The target was signal peptidase I from Enterococcus: MKQNNLNQQTADLGKEQAVDSKFASTPESKKKKVKKRLILILAFLGLATLGFFHTRYIIHPVSGSSMEPTIHDGAQVVIEKTQKVQRYSVVAFSVSKEPGMFVKRIVGIPGDSILVQKQTLILDLGGKGTFQSTLRLELSESIAAELAGKTRIPPNCYFMLGDNTDVSQDSRRFGYVKKTQIEGVLKSIFP

The starting binder was a nanobody (VHH): QVQLQESGGGLVQPGGSLRLSCAASGSFIKSDVVGWYRQAPGKQREPVAISFPRGFTAYAEPVKGRFTISRDNAQNKVYLQMNSLKPEDTAVYYCWLESALENTLSWGQGTQVTVSS

The predicted pose of the binder on its target:
Amino acid sequence: MKQNNLNQQTADLGKEQAVDSKFASTPESKKKKVKKRLILILAFLGLATLGFFHTRYIIHPVSGSSMEPTIHDGAQVVIEKTQKVQRYSVVAFSVSKEPGMFVKRIVGIPGDSILVQKQTLILDLGGKGTFQSTLRLELSESIAAELAGKTRIPPNCYFMLGDNTDVSQDSRRFGYVKKTQIEGVLKSIFP
Amino acid sequence: QVQLQESGGGLVQPGGSLRLSCAASGSFIKSDVVGWYRQAPGKQREPVAISFPRGFTAYAEPVKGRFTISRDNAQNKVYLQMNSLKPEDTAVYYCWLESALENTLSWGQGTQVTVSS
């Protein structure tokens, strides 16, 4: 009966199509599947790596010459996110009412002995109140008035100075930077 | 790791001169705050001279006009020229630097300076 042979051929074709689907797993189809998985794995690793660096580091352009010769105008800096700082650390921080991020050097730390004479800050480099070794810095009128009569840098306060002191806007103009304002320390400089 | 090696200490008569040298490795001093501290017997370590990257310097009052800090960024060296030496300058002199990129303070081993008749 031709119809039973056709049904048997259709069943055989169905099996062959099922077998062909089973056997149609060609090397090219498997290659494409493996390639897609490899691309997804590489994309995940790339995103994970990017996320890791974003949690630990800031990359920030530097505009101006306030930190020359340490950091040139137009350089990119890598900042390690930490508040573990010490005297003379180069740090990134924010200043209230000022947009953007500043990069300066710490020259005064909590507990340092100070004296203000007119507009001159006298920072005791020995830190013992003897003033045998001093850093002398000219303050703005407003900061000199604010610091007048003070004898020590307060807890959690830092005095910032740009390496290029002639052009730098730093604690001489905006006063102390609090530890909570410090975003991190300099790690790398690109060109 | 930043390493510092001092040289040039010794025994000198009052009024004499010495030049201390400090060779740095593991940091480019061009970007670093560098300087000299000293420690006399029974006293705390005290600053003597500091050099900032832009050539800004500070000196302890007892040494102003007699001591000169300098740096050679190309050779990665720091110097202290000590003139008109006095007995009260007798101390161990330590080179130090604050590495901007390592964010670390490093000290040398020290060199003895003795000013005696």

The site combined strand residues of the target, including Y88, S89, R105, L135 and V185 to I189, with loops bearing P69, T70, Q86, S133 and D163 to D166. The nanobody reached it with all three CDRs and part of its framework. Residues are numbered sequentially along each chain, not by an antibody scheme. Every structure and binding effect described here was predicted by computation, not measured. Each variant was built on the best design so far, the incumbent, and compared with it.

The replacement L101M, in CDR3, sent computed binding sharply down. The leucine had rested against target L186, S188 and I189, whereas the variant could not be placed reliably on the target. A branched leucine may fit this largely nonpolar patch better than a flexible methionine, but without a dependable structure the size of the loss went unexplained.

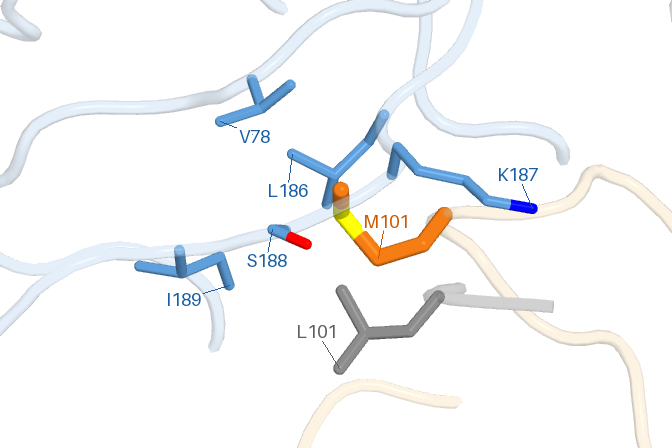
L101M laid onto the earlier design's pose near target L186, S188 and I189, with the old side chain in gray, the new one in orange and target residues in blue. Dashes in these pictures mark polar contacts in a single prediction; the text goes by what most predictions agree on, which may be fewer bonds.

R54F, in CDR2, underperformed in silico. The arginine had lain against target N164 and hydrogen-bonded to it, while the phenylalanine touched P69 instead. Binder F52 also lost contact with target V107, and binder P53 with target P69. A neutral ring probably suited this polar, acidic loop less well than a flexible, positively charged side chain.

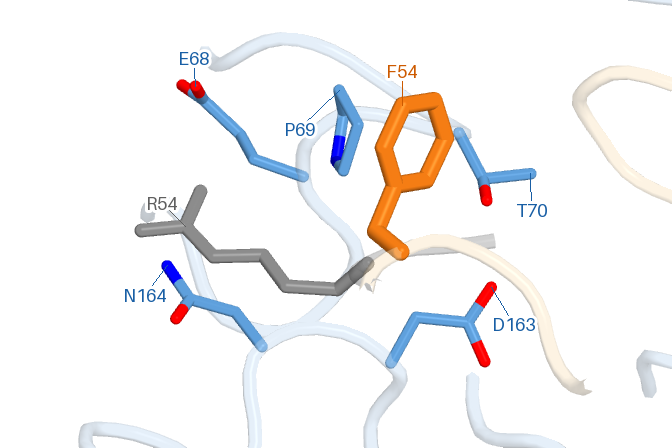
R54F beside target P69, D163 and N164.

With L105N, in CDR3, computed binding went up. Leucine and asparagine alike only grazed target Q86, so the contacts did not account for the gain, although a polar residue may be more comfortable at an exposed edge. The variant became the incumbent.

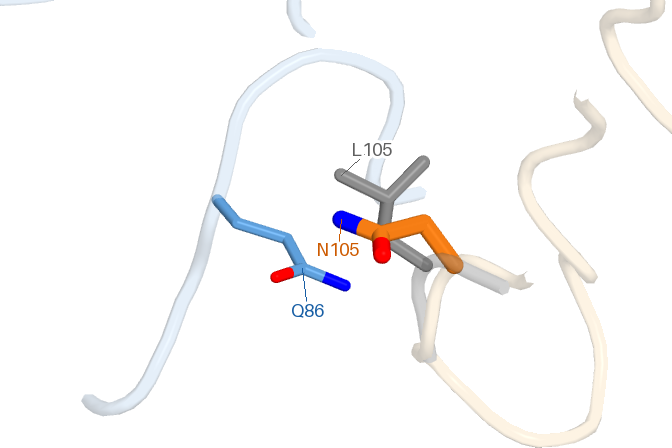
L105N beside target Q86.

S31G, in CDR1, outperformed the incumbent in silico by a wide margin and was carried forward. The serine had touched target T70 and formed a hydrogen bond through its backbone to target R105. Glycine kept the bond and gave up the T70 contact. Since nothing was added, the benefit may have come from relief of crowding or from the wider range of backbone angles open to glycine.

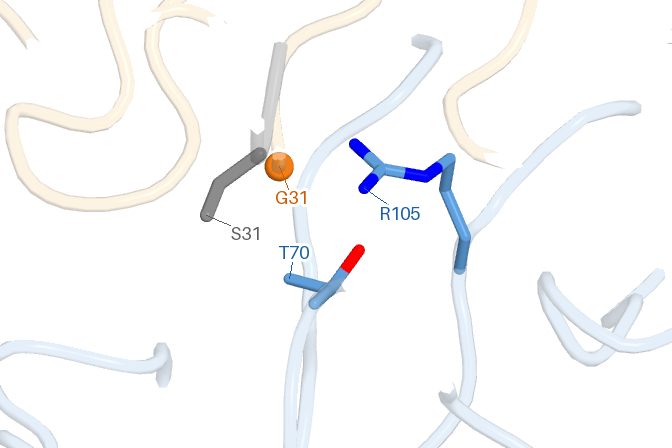
S31G with target T70 and R105.

Under K30I/P53Y, spanning CDR1 and CDR2, computed binding fell steeply. Isoleucine touched target P69 as lysine had. Tyrosine retained the proline's contacts with target P69 and D163 and added a hydrogen bond to the D163 backbone, but no longer reached R105. Binder R54 stopped packing against target N164, and binder E98 lost its hydrogen bond to target Q86. Exchanging a compact, rigid proline for a large ring may have disturbed the loop, though neither replacement was tested alone.

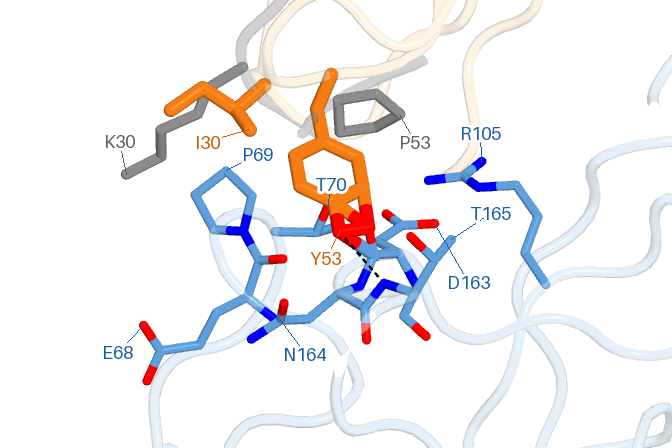
K30I/P53Y near target P69, R105, D163 and N164.

V33T/P53L, in the same two loops, underperformed badly in silico and yielded no trustworthy model of the complex. In the incumbent, V33 had sat against target Y88 and R105, and P53 against P69, R105 and D163. Threonine may have put a hydroxyl where a methyl was preferred, and leucine may have loosened or crowded CDR2. Their effects could not be separated.

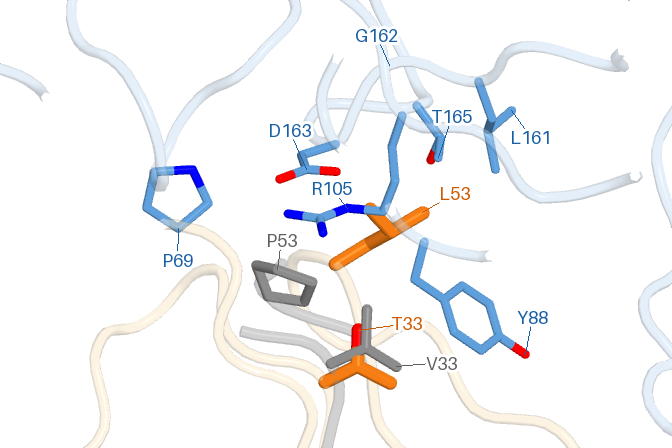
V33T/P53L with target P69, Y88, R105 and D163.

Y59H, in CDR2, left computed binding essentially unchanged, and the incumbent stood. Tyrosine had only brushed target Q132 and S133, and histidine made no persistent contact, suggesting that this side chain contributed little.

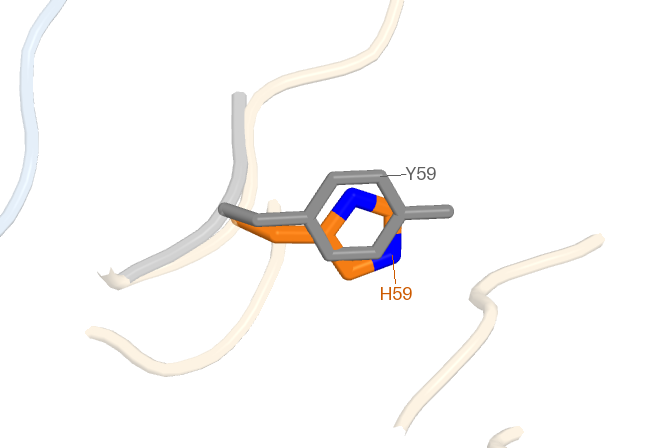
Y59H, with no target residue close enough to be drawn.

The CDR3 replacement W96Y matched the incumbent in silico and was not adopted. Both rings lay against target Y88, so the smaller aromatic appeared sufficient. Elsewhere, binder P47 and R54 gained contacts with target L125 and P69 respectively, and the backbone of binder A60 bonded to target S133, while binder E98 lost its hold on target Q86.

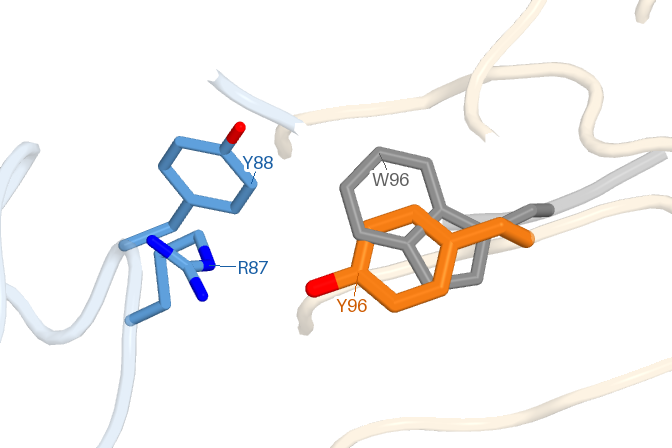
W96Y beside target R87 and Y88.

For V33D/N105S, in CDR1 and CDR3, computed binding dropped far below the incumbent's, and no convincing binding arrangement emerged. Valine had nestled against target Y88 and R105, whereas the binder's N105 had scarcely reached target Q86. Burying a carboxylate against the tyrosine ring was the likelier cause, even with an arginine nearby, but a contribution from the serine could not be excluded.

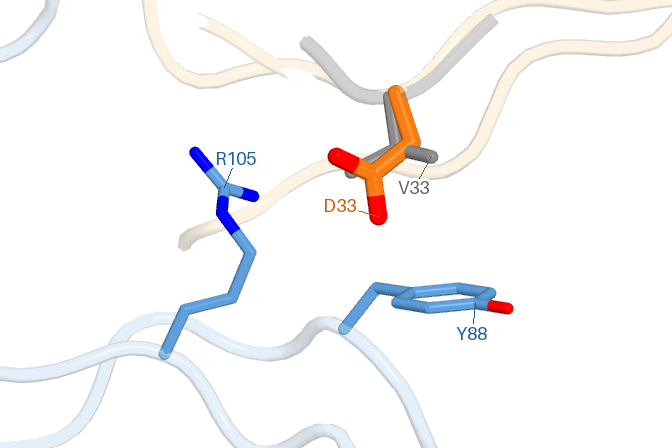
V33D laid onto the earlier design's pose, with target Y88 and R105.

R54Y underperformed the incumbent in silico. Tyrosine preserved the arginine's packing on target D163 and N164 and its hydrogen bond to N164. It also bonded to target D166, and binder L101 gained a contact with target K187. The contacts therefore did not explain the decline. As with phenylalanine, the cost may have lain in removing a positive charge from beside the target's aspartates.

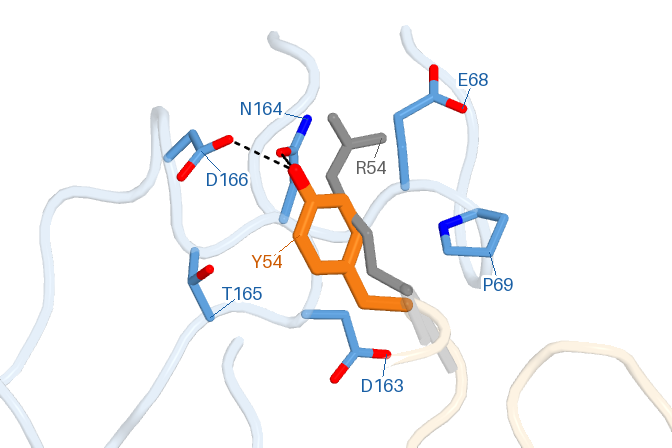
R54Y near target D163, N164 and D166.

A58V/E98F, in CDR2 and CDR3, raised computed binding and became the incumbent. Alanine had hardly reached target L125 and T134, but valine fitted against both, and against S133 and L135. Phenylalanine gave up the glutamate's hydrogen bond to target Q86, kept its contacts with Q86 and Y88, and extended to S89. Binder N105 now hydrogen-bonded to Q86, while binder F52 and P53 lost contact with target L135 and R105 respectively. Fuller nonpolar packing was a plausible source of the gain, though neither replacement could be credited individually.

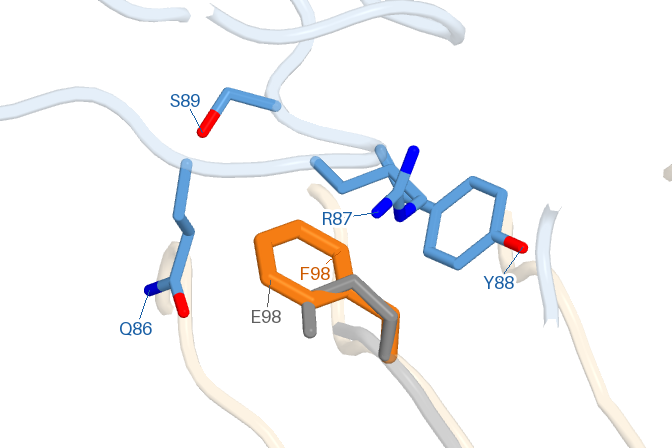
E98F with target Q86, Y88 and S89.

Computed binding held level with F98H, which was not retained. Histidine stayed against target Y88 and hydrogen-bonded to its backbone, but lacked the phenylalanine's contacts with Q86 and S89. Binder P53 regained target R105, and binder N103 lost target V185. The new polar interaction may have offset the reduced packing.

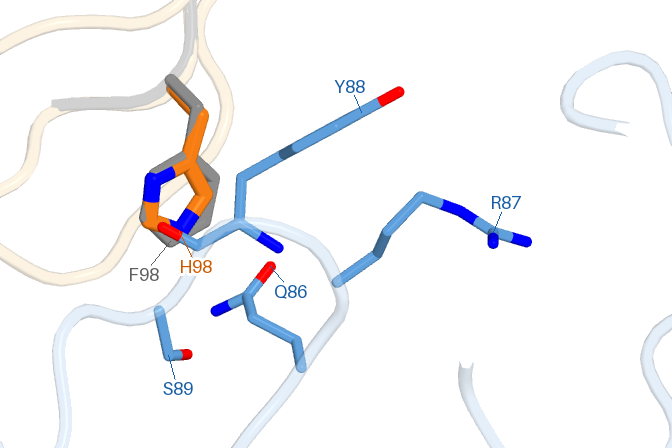
F98H with target Q86, Y88 and S89.

F98Y likewise performed on a par with the incumbent in silico. Tyrosine covered target Q86, Y88 and S89 as phenylalanine did, and its added hydrogen bond to S89 brought no clear advantage. Phenylalanine stayed, although the position seemed to accept any of these neutral rings.

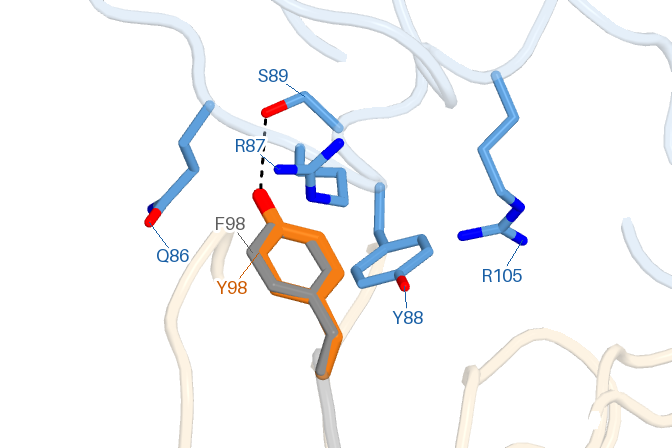
F98Y with target Q86, Y88 and S89.

V58S/L101Q made no appreciable difference to computed binding and was set aside. Serine exchanged the valine's broad packing for a hydrogen bond to the backbone of target T134, and binder F52 recovered its contact with target L135. Glutamine left the leucine's patch of target L186, S188 and I189 for K187. Unless the two effects cancelled, neither position strictly required a hydrophobic residue, and the earlier loss with methionine was not simply due to leucine's absence.

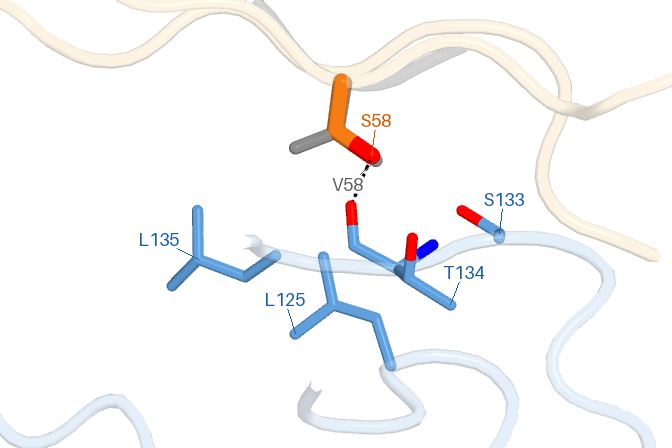
V58S near target L125, S133, T134 and L135.

With N103M, in CDR3, computed binding again stayed about the same, so asparagine remained. Methionine lost the hydrogen bonds to target S89 and the K84 backbone, but kept the bond from its own backbone to Q86 and the packing on V185. The lost bonds may have been worth little more than those asparagine could make with water.

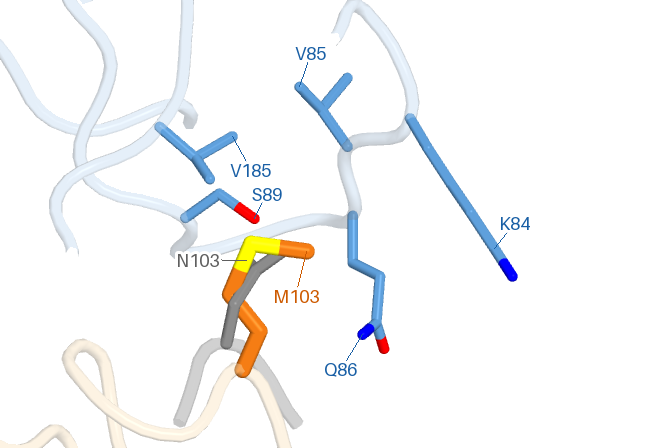
N103M among target K84, Q86, S89 and V185.

Y59F tied with the incumbent in silico and did not displace it. Phenylalanine skimmed target Q132 and S133 as tyrosine had, and binder I50 picked up a contact with target L125. The hydroxyl appeared dispensable, consistent with the histidine result.

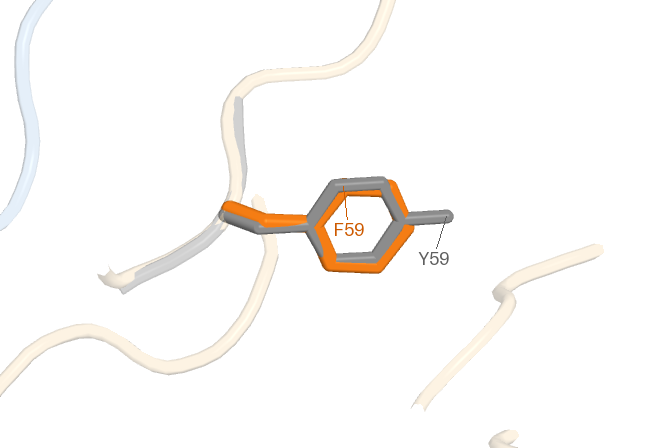
Y59F, with no target residue near enough to be shown.

K30N, in CDR1, moved computed binding neither up nor down to any clear extent and was not kept. Asparagine touched target P69 just as lysine had, suggesting that this contact needed neither length nor charge.

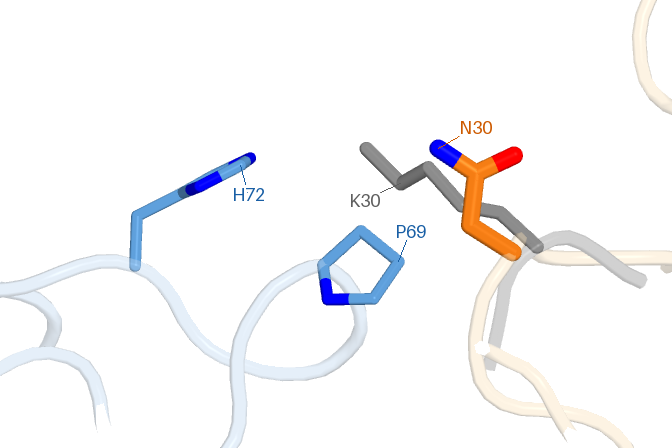
K30N near target P69 and H72.

R54K proved comparable to the incumbent in silico, and arginine was retained. Lysine kept the packing and hydrogen bond with target N164, while trading contact with D163 for P69. That lysine was tolerated where both aromatic residues had underperformed supported a preference for a flexible, positively charged side chain.

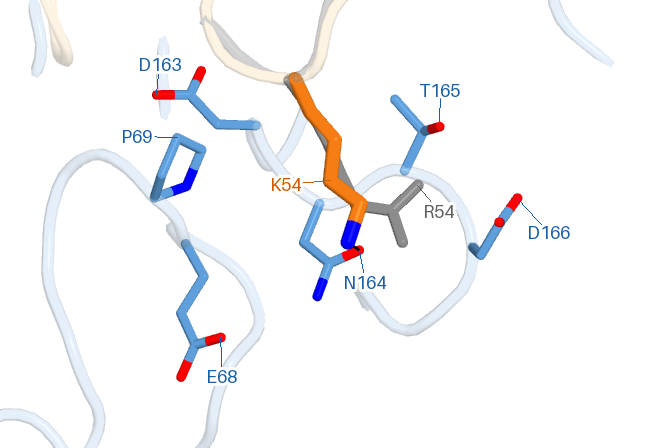
R54K near target P69, D163, N164 and D166.

The best design overall carried S31G/A58V/E98F/L105N, had a confidently predicted interface, and far outperformed the starting nanobody in silico: QVQLQESGGGLVQPGGSLRLSCAASGSFIKGDVVGWYRQAPGKQREPVAISFPRGFTVYAEPVKGRFTISRDNAQNKVYLQMNSLKPEDTAVYYCWLFSALENTNSWGQGTQVTVSS

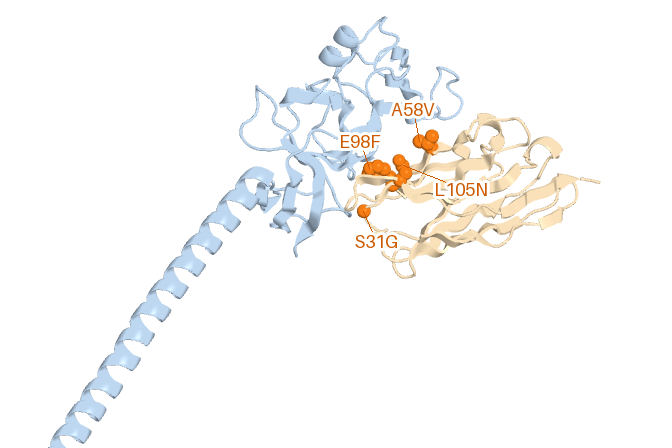
The whole final complex, with the target in pale blue, the binder in pale orange and the side chains that differ from the start as orange spheres.

Taken together, the predictions favored a binder that surrounded target Y88 with nonpolar and aromatic side chains: V33, F52, tryptophan or tyrosine at 96, and a neutral ring at 98. They favored glycine at 31, its backbone bonded to target R105, and arginine or lysine at 54 beside target D163 and N164. Near target Q86, asparagine was preferred to leucine at binder position 105. Valine at 58 and leucine at 101 covered the patches around target L135 and L186, although serine and glutamine were tolerated there as a pair. Binder positions 30, 59 and 103 each accepted the single replacements tried, and additional hydrogen bonds did not by themselves raise computed binding. The predictions argued against aromatic residues at 54 and methionine at 101 and, on the less certain evidence of paired replacements, against making V33 polar or exchanging P53 for a bulky residue.